# Substitutions in a minibinder against a clostridial DUF4259 protein

The target is a DUF4259 domain-containing protein from Clostridia.

Target sequence: MGIWGLDIYDDDLAMDIKREFEEYLEQGMDENEALEEVIFNNDSLLEEVEECGTFILVLGVLLKENQITNSKIDKLLRELKNNKEYWNYVRDNSNDLYESRMDLLKELI

Starting minibinder, 76 residues: STRGLSPAGRRAERIRRTRESVETMTFLSQQLRAAVATGASAGTYNLAKSQLEGFMASHREERAQHEAEVEAEKQQ

Predicted structure:
Amino acid sequence: MGIWGLDIYDDDLAMDIKREFEEYLEQGMDENEALEEVIFNNDSLLEEVEECGTFILVLGVLLKENQITNSKIDKLLRELKNNKEYWNYVRDNSNDLYESRMDLLKELI
Amino acid sequence: STRGLSPAGRRAERIRRTRESVETMTFLSQQLRAAVATGASAGTYNLAKSQLEGFMASHREERAQHEAEVEAEKQQ
């Protein structure tokens, strides 16, 4: 994994997603449209055990940072809570990361 | 749909879609800004605005269609 700390933005993928979102805003897209475009371009990440949680969590963080709601992302967050395969993967790699990511999810739901 | 693509193929398609979206959005936005900055005719401004709005509307429809395809695949 390209993770150097416990903060979601210490993950290279999460930063790439944030940068894409910010580029759309800079070009005049509104926040919800920008998030929908990000989801469209990156939806294959949802099929990847190792990356799906990072993707969904950064989407949730972007909602919170921009004070917006998105029912599609809310659904993804709820589904992530019950995704045993992802949480087993994270826990097997780092107990500290698992706790940090689970705490983050709880804040986003 | 990424059905039938390898993991490497799915990554390549994701990168391609992102690049295309960013490049197209940047190009169309710059055309509209240039029309404003140069005081272009109403016709030139309206064309640039229409192209940007058309891109956004087309992508909204494409995203909705893709979402429907993904949902249908889950129910198979």

All structures and outcomes here are computed predictions rather than measurements, and real binding may differ.

## Round 1: Met25→Phe

Met25→Phe registers as about level with the starting design in predicted affinity. On binder helix 1, Met25 lies against the target's Gln27 and Met29. The variant docks differently, with Phe25 meeting target Trp4, Gly5 and Leu6, so we learn little about how a ring suits the original site. The starting design remains the incumbent.

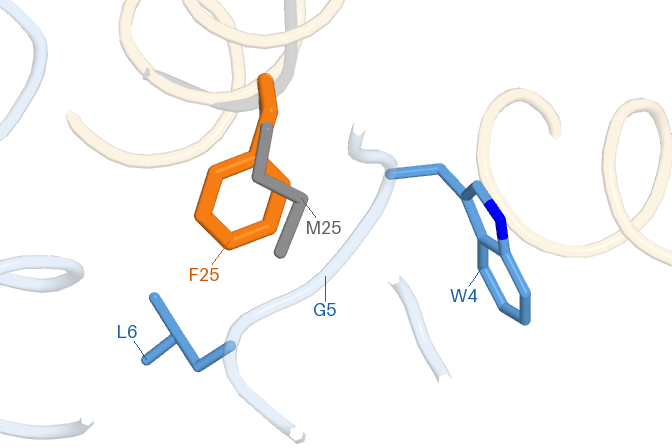
Met25→Phe with the old binder superposed on the new pose, showing the old side chain in gray, the new in orange, and target Trp4, Gly5 and Leu6 in blue. Only one of the repeated predictions is pictured each time, with dashes for its possible hydrogen bonds; some don't hold up in repeat predictions, and the text doesn't count them.

## Round 2: Glu62→Leu

With Glu62→Leu in place, the target is predicted to be engaged far worse than by the incumbent. Glu62, on binder helix 2, rests against target Phe40. Leucine would seem a natural partner for that ring, yet the variant has no reliable docking arrangement, and the contacts do not explain why. Glu62 stays.

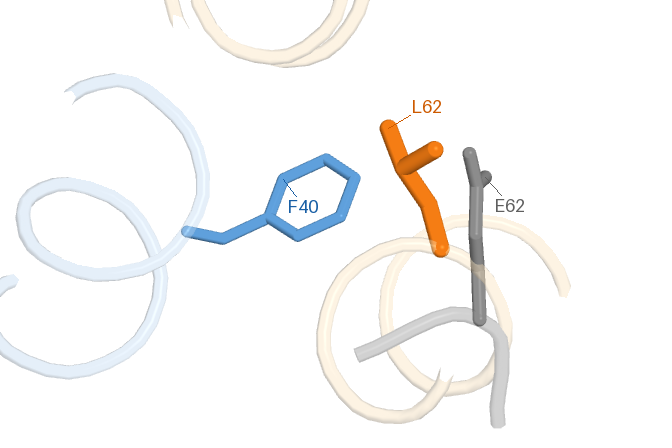
Glu62→Leu superposed on the earlier design's pose, beside target Phe40.

## Round 3: Arg17→Leu

The Arg17→Leu variant is dropped, as it is expected to bind far worse. From helix 1, binder Arg17 hydrogen-bonds to the backbone of target Phe40 and lies along Phe40 and Asn41. A leucine side chain cannot donate that bond, and the variant cannot be placed with confidence, which suggests that an anchor has been lost.

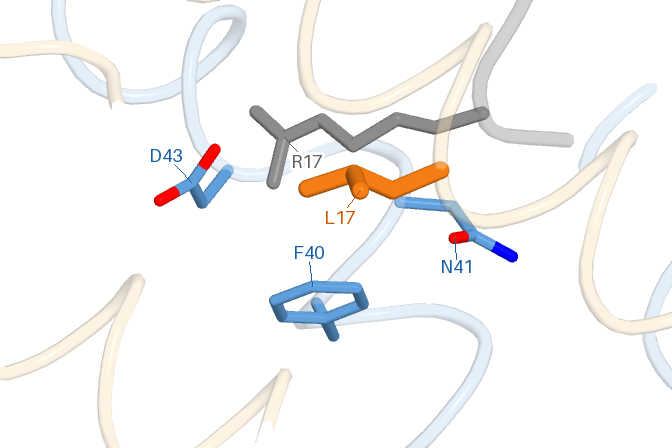
Arg17→Leu overlaid on the earlier pose, with target Phe40, Asn41 and Asp43.

## Round 4: Arg60→Met

With Arg60→Met, the modelled binder falls far short of the incumbent, and the substitution is discarded. Arg60, on helix 2, forms a salt bridge with target Glu33. Methionine offers much of the length without the charge, but no trustworthy pose emerges, so we cannot tell whether the missing bridge is the cause.

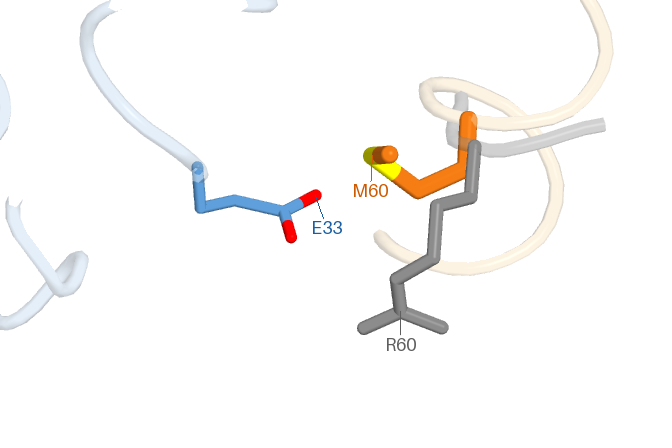
Arg60→Met overlaid on the earlier pose, near target Glu33.

## Round 5: His59→Arg

Under His59→Arg, predicted binding is far better, and this variant becomes the incumbent. His59, on helix 2, touches target Glu37 and hydrogen-bonds to it. Arginine keeps the packing and makes a salt bridge, while binder Val22 loses contact with target Glu23. Histidine is mostly uncharged at neutral pH, so the gain plausibly comes from presenting a full positive charge to an acidic target helix.

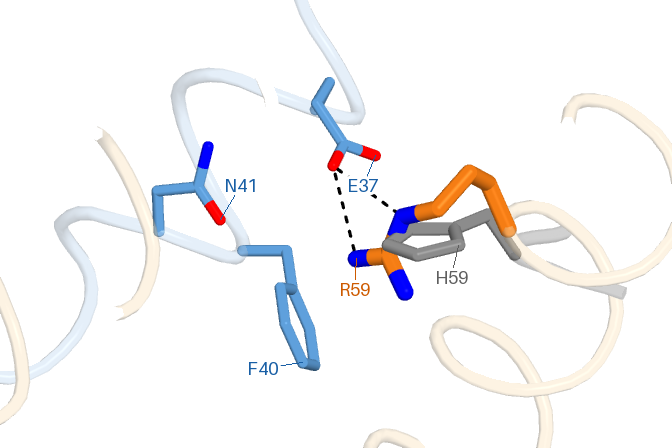
His59→Arg with target Glu37, Phe40 and Asn41.

## Round 6: Arg60→Asn

Arg60→Asn is a predicted regression from the incumbent and is not kept. Binder Arg60 both leans on target Glu33 and pairs with its charge, whereas the short asparagine finds no lasting partner. Binder Arg63 also loses its bridge to Glu33, and target Phe40 trades contact with binder Arg17 for Arg59. The cost may reflect this wider loosening around Glu33 more than any single contact.

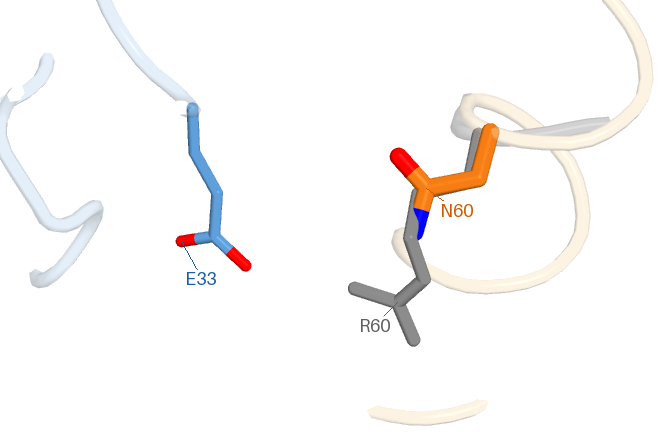
Arg60→Asn opposite target Glu33.

## Round 7: Arg63→Lys

Computed affinity is sharply down for Arg63→Lys, so arginine stays. From helix 2, Arg63 bridges to target Glu33 and Glu37 while lying against Glu36 and Phe40. Lysine retains all of this except the Glu33 bridge. Among other shifts, binder Thr26 loses a hydrogen bond to target Glu23. Charge alone seems insufficient, probably because the broad guanidinium group spans neighbouring carboxylates better than lysine's compact amine.

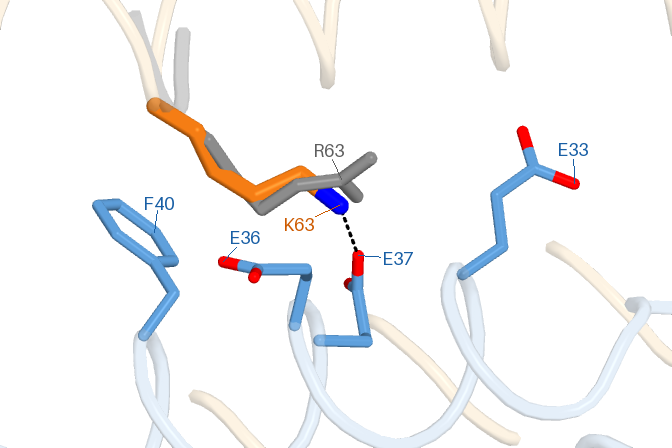
Arg63→Lys among target Glu33, Glu36, Glu37 and Phe40.

## Round 8: Arg10→Tyr

With Arg10→Tyr, the target is engaged less well in the prediction, and the incumbent stands. Arg10, early in helix 1, contacts target Ser44 and forms an ion pair with Glu48. Tyrosine only grazes Glu48. New contacts from binder Thr18 and Val22 to target Glu20 and Glu23 apparently do not make up for the lost pairing.

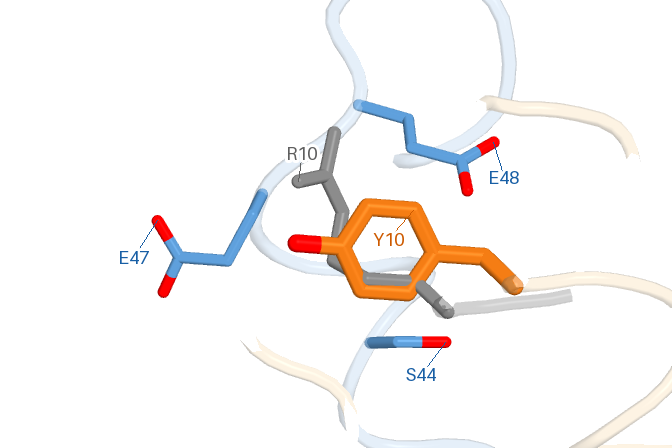
Arg10→Tyr with target Ser44, Glu47 and Glu48.

## Round 9: Arg33→Met

The Arg33→Met variant is set aside, with much weaker binding predicted. Binder Arg33, on helix 1, hydrogen-bonds to target Gln27. Methionine has no side-chain donor and makes no persistent contact, and binder Arg59 also stops packing against target Glu37. The bond to Gln27 may help hold this end of the helix in register.

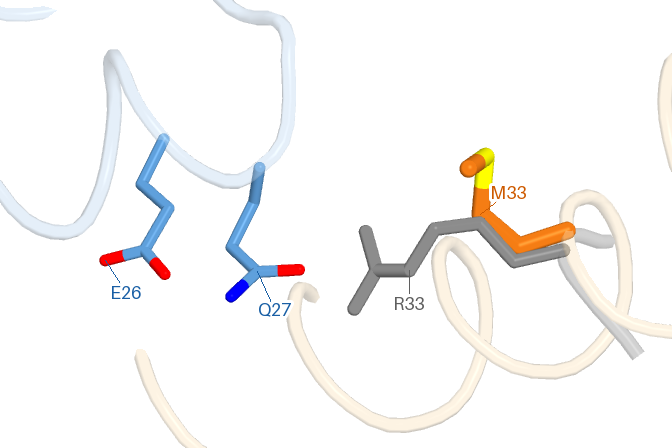
Arg33→Met beside target Glu26 and Gln27.

## Round 10: Arg10→Thr

Carrying Arg10→Thr, the modelled binder appears to underperform the incumbent, so Arg10 is retained. Threonine merely brushes target Ser44 and Glu48, and the salt bridge to Glu48 disappears. A small neutral residue and a large one have now both fallen short here, which points to a need for positive charge with enough reach.

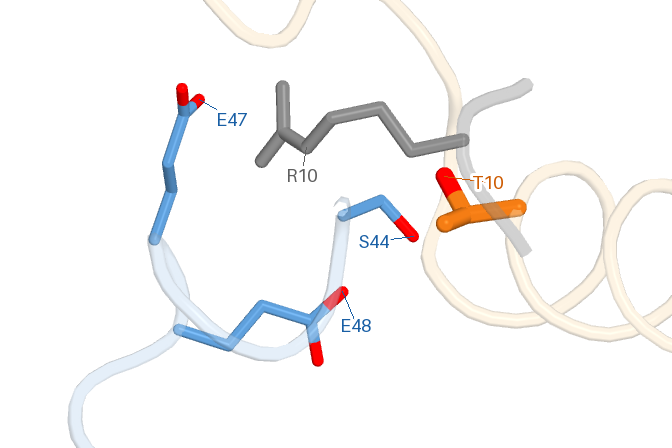
Arg10→Thr with target Ser44, Glu47 and Glu48.

## Round 11: Arg59→Leu

Under Arg59→Leu, binding is expected to be far worse, and we keep the arginine. Binder Arg59 packs against target Glu37 and pairs with it, while the leucine variant yields no dependable pose. Taken with the histidine comparison, this suggests that the site rewards charge pairing and that hydrocarbon bulk cannot replace it.

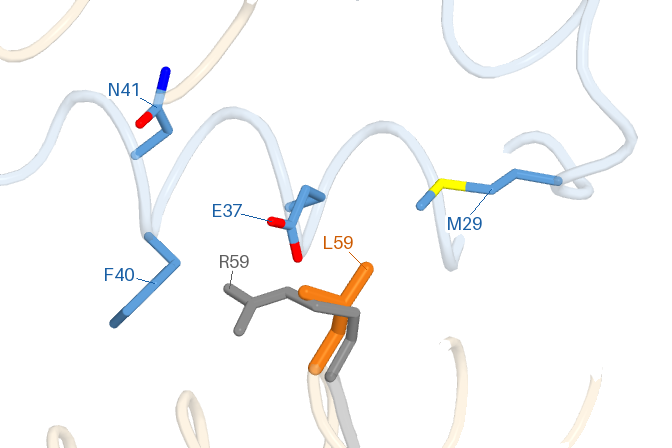
Arg59→Leu superposed on the earlier pose, with target Met29, Glu37, Phe40 and Asn41.

## Round 12: Arg14→Met

Arg14→Met marks a large predicted step back from the incumbent and is rejected. At this helix 1 position, both side chains lie against target Asn42 and Leu45, although binder Arg59 shifts its packing from target Glu37 to Phe40. The local contacts do not explain the loss. Weaker long-range attraction to this acidic target is one possibility.

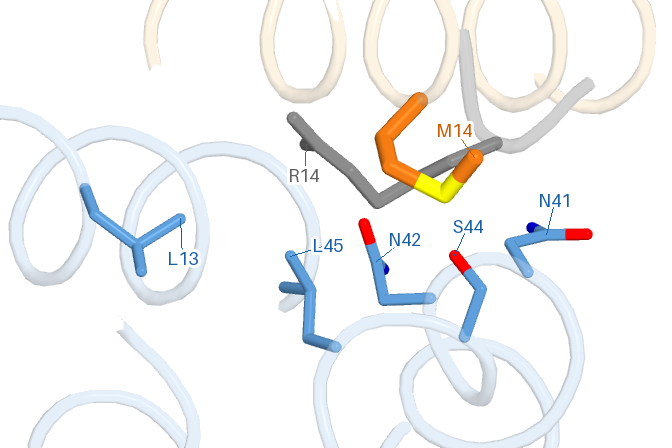
Arg14→Met among target Leu13, Asn41, Asn42, Ser44 and Leu45.

## Round 13: Arg63→Phe

Predicted affinity drops steeply with Arg63→Phe, leaving the incumbent in place. The new ring still meets target Phe40 but gives up the contact with Glu36 and the bridges to Glu33 and Glu37. On helix 1, Thr26 and Ser29 also lose hydrogen bonds to the target. Aromatic packing seems a poor exchange for arginine's polar network.

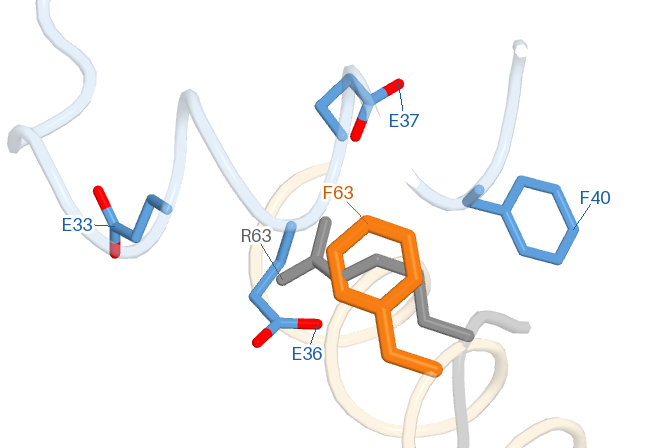
Arg63→Phe among target Glu33, Glu36, Glu37 and Phe40.

## Round 14: Arg17→Pro

With Arg17→Pro, modelled engagement of the target is far poorer, and the variant is dropped. In the incumbent, Arg17 forms a salt bridge with target Asp43 alongside its contacts with Phe40 and Asn41. The proline variant has no convincing pose. Proline may distort helix 1, but leucine also fared badly, so losing arginine's polar interactions could be reason enough.

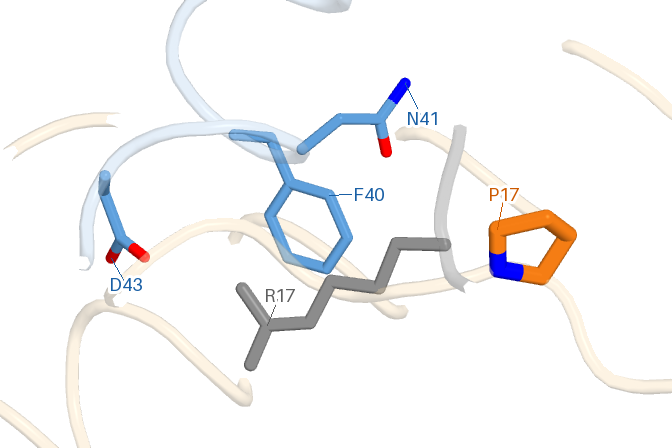
Arg17→Pro overlaid on the earlier pose, with target Phe40, Asn41 and Asp43.

## Round 15: Glu62→Leu

The Glu62→Leu variant is a keeper this time: it is predicted to bind better and becomes the incumbent. Leucine rests on target Phe40 as glutamate did, presumably offering a better nonpolar match while removing a negative charge near an acidic surface. Among other adjustments, binder Ser21 swaps a hydrogen bond to target Asn41 for one to Tyr24.

The only sequence difference from the round 2 variant is Arg59. Its salt bridge may secure the pose well enough for leucine to be useful.

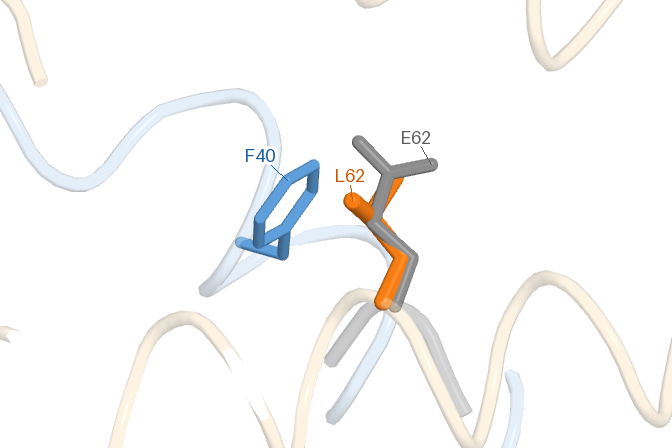
Glu62→Leu against target Phe40.

## Round 16: Ser29→His

With Ser29→His, the binder is predicted to trail the incumbent by a wide margin, so serine stays. Ser29, on helix 1, sits against target Gln27 and hydrogen-bonds to both its backbone and its side chain. Histidine keeps the packing and the backbone bond but loses the other, and binder Arg33 loses its own bond to Gln27. The larger ring probably crowds this polar cluster.

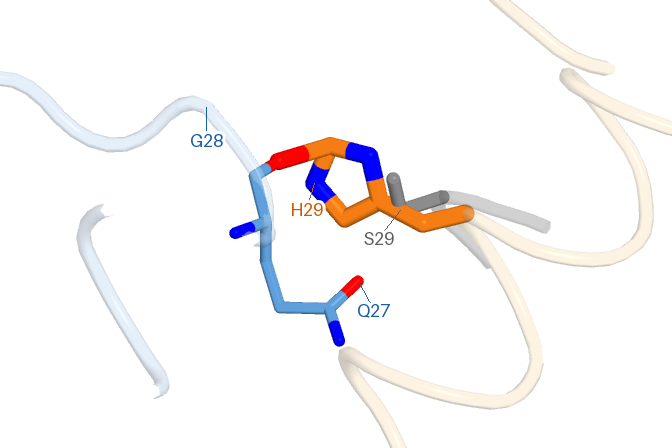
Ser29→His beside target Gln27 and Gly28.

## Round 17: Met25→Phe

Under Met25→Phe, computed binding is better, and the substitution joins Arg59 and Leu62 in the incumbent. Phenylalanine keeps methionine's contacts with target Gln27 and Met29 and adds Gly28. Binder Arg33 gains a hydrogen bond to the Gln27 backbone, while Ser29 gives up its bond to that residue's side chain.

A flat ring plausibly fits well where glycine leaves the loop backbone exposed. In round 1 this substitution came with a different pose, so the intervening helix 2 changes may be what holds it here.

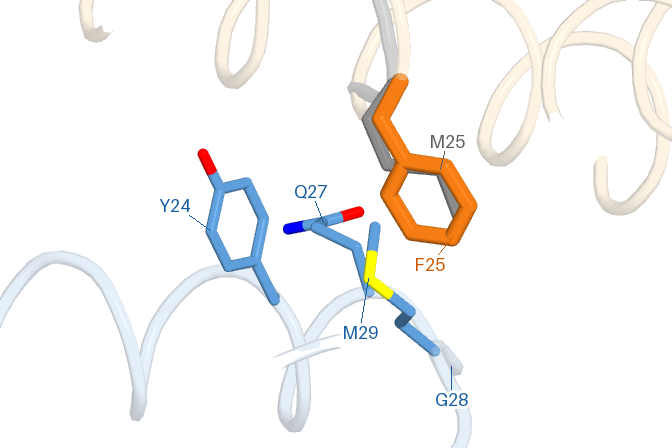
Met25→Phe with target Tyr24, Gln27, Gly28 and Met29.

## Round 18: Arg60→Tyr

Arg60→Tyr brings essentially no predicted change, and the incumbent is retained. Tyrosine makes no stable contact, giving up arginine's packing and salt bridge with target Glu33. Unlike in round 6, binder Arg63 keeps its bridge to Glu33, which may explain the tolerance. The surrounding sequence also differs from that of the methionine and asparagine variants, so we cannot credit tyrosine itself.

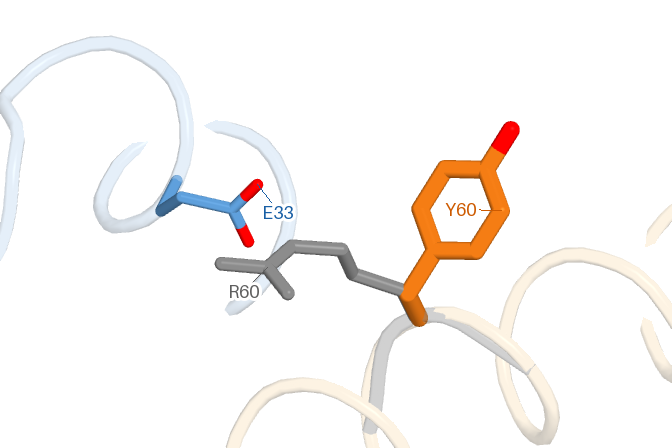
Arg60→Tyr opposite target Glu33.

## His59→Arg + Glu62→Leu + Met25→Phe

The best design carries these three substitutions. It has a confidently modelled interface and is predicted to bind far better than the starting design.

Final sequence: STRGLSPAGRRAERIRRTRESVETFTFLSQQLRAAVATGASAGTYNLAKSQLEGFMASRRELRAQHEAEVEAEKQQ

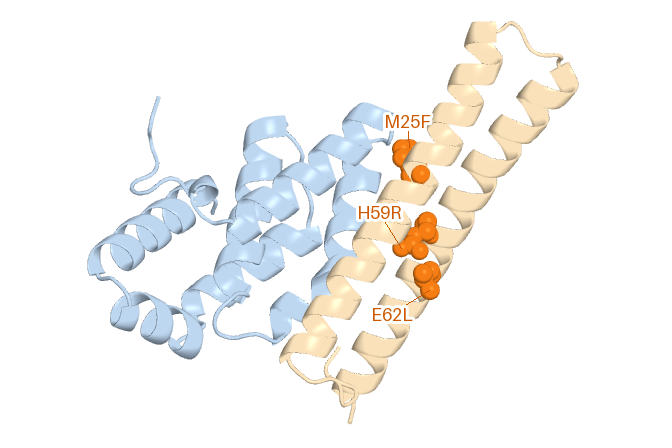
The whole final complex, with the target pale blue, the binder pale orange and the side chains that differ from the start as orange spheres.

## What this target wants from a binder

The predictions favor arginines facing the target's acidic surface. On binder helix 2, Arg59 pairs with target Glu37, and Arg63 spans Glu33 and Glu37. On helix 1, Arg10 reaches target Glu48, and Arg17 holds Asp43 and the Phe40 backbone. Binder Arg14 is also preferred to methionine, for less obvious reasons, while Arg60 appears replaceable in the final design, at least by tyrosine.

Hydrophobic residues are favored at binder position 62, with leucine against target Phe40, and at 25, with phenylalanine over the target's Gly28 and Met29 loop. Both help only in designs that already carry Arg59. Around target Gln27, the preference is for a small polar residue at binder position 29 and a long hydrogen-bond donor at 33.

The predictions argue against neutral replacements for the binder's arginines at 10, 14, 17, 33, 59 and 63, against even lysine at 63, and against histidine's bulk at 29.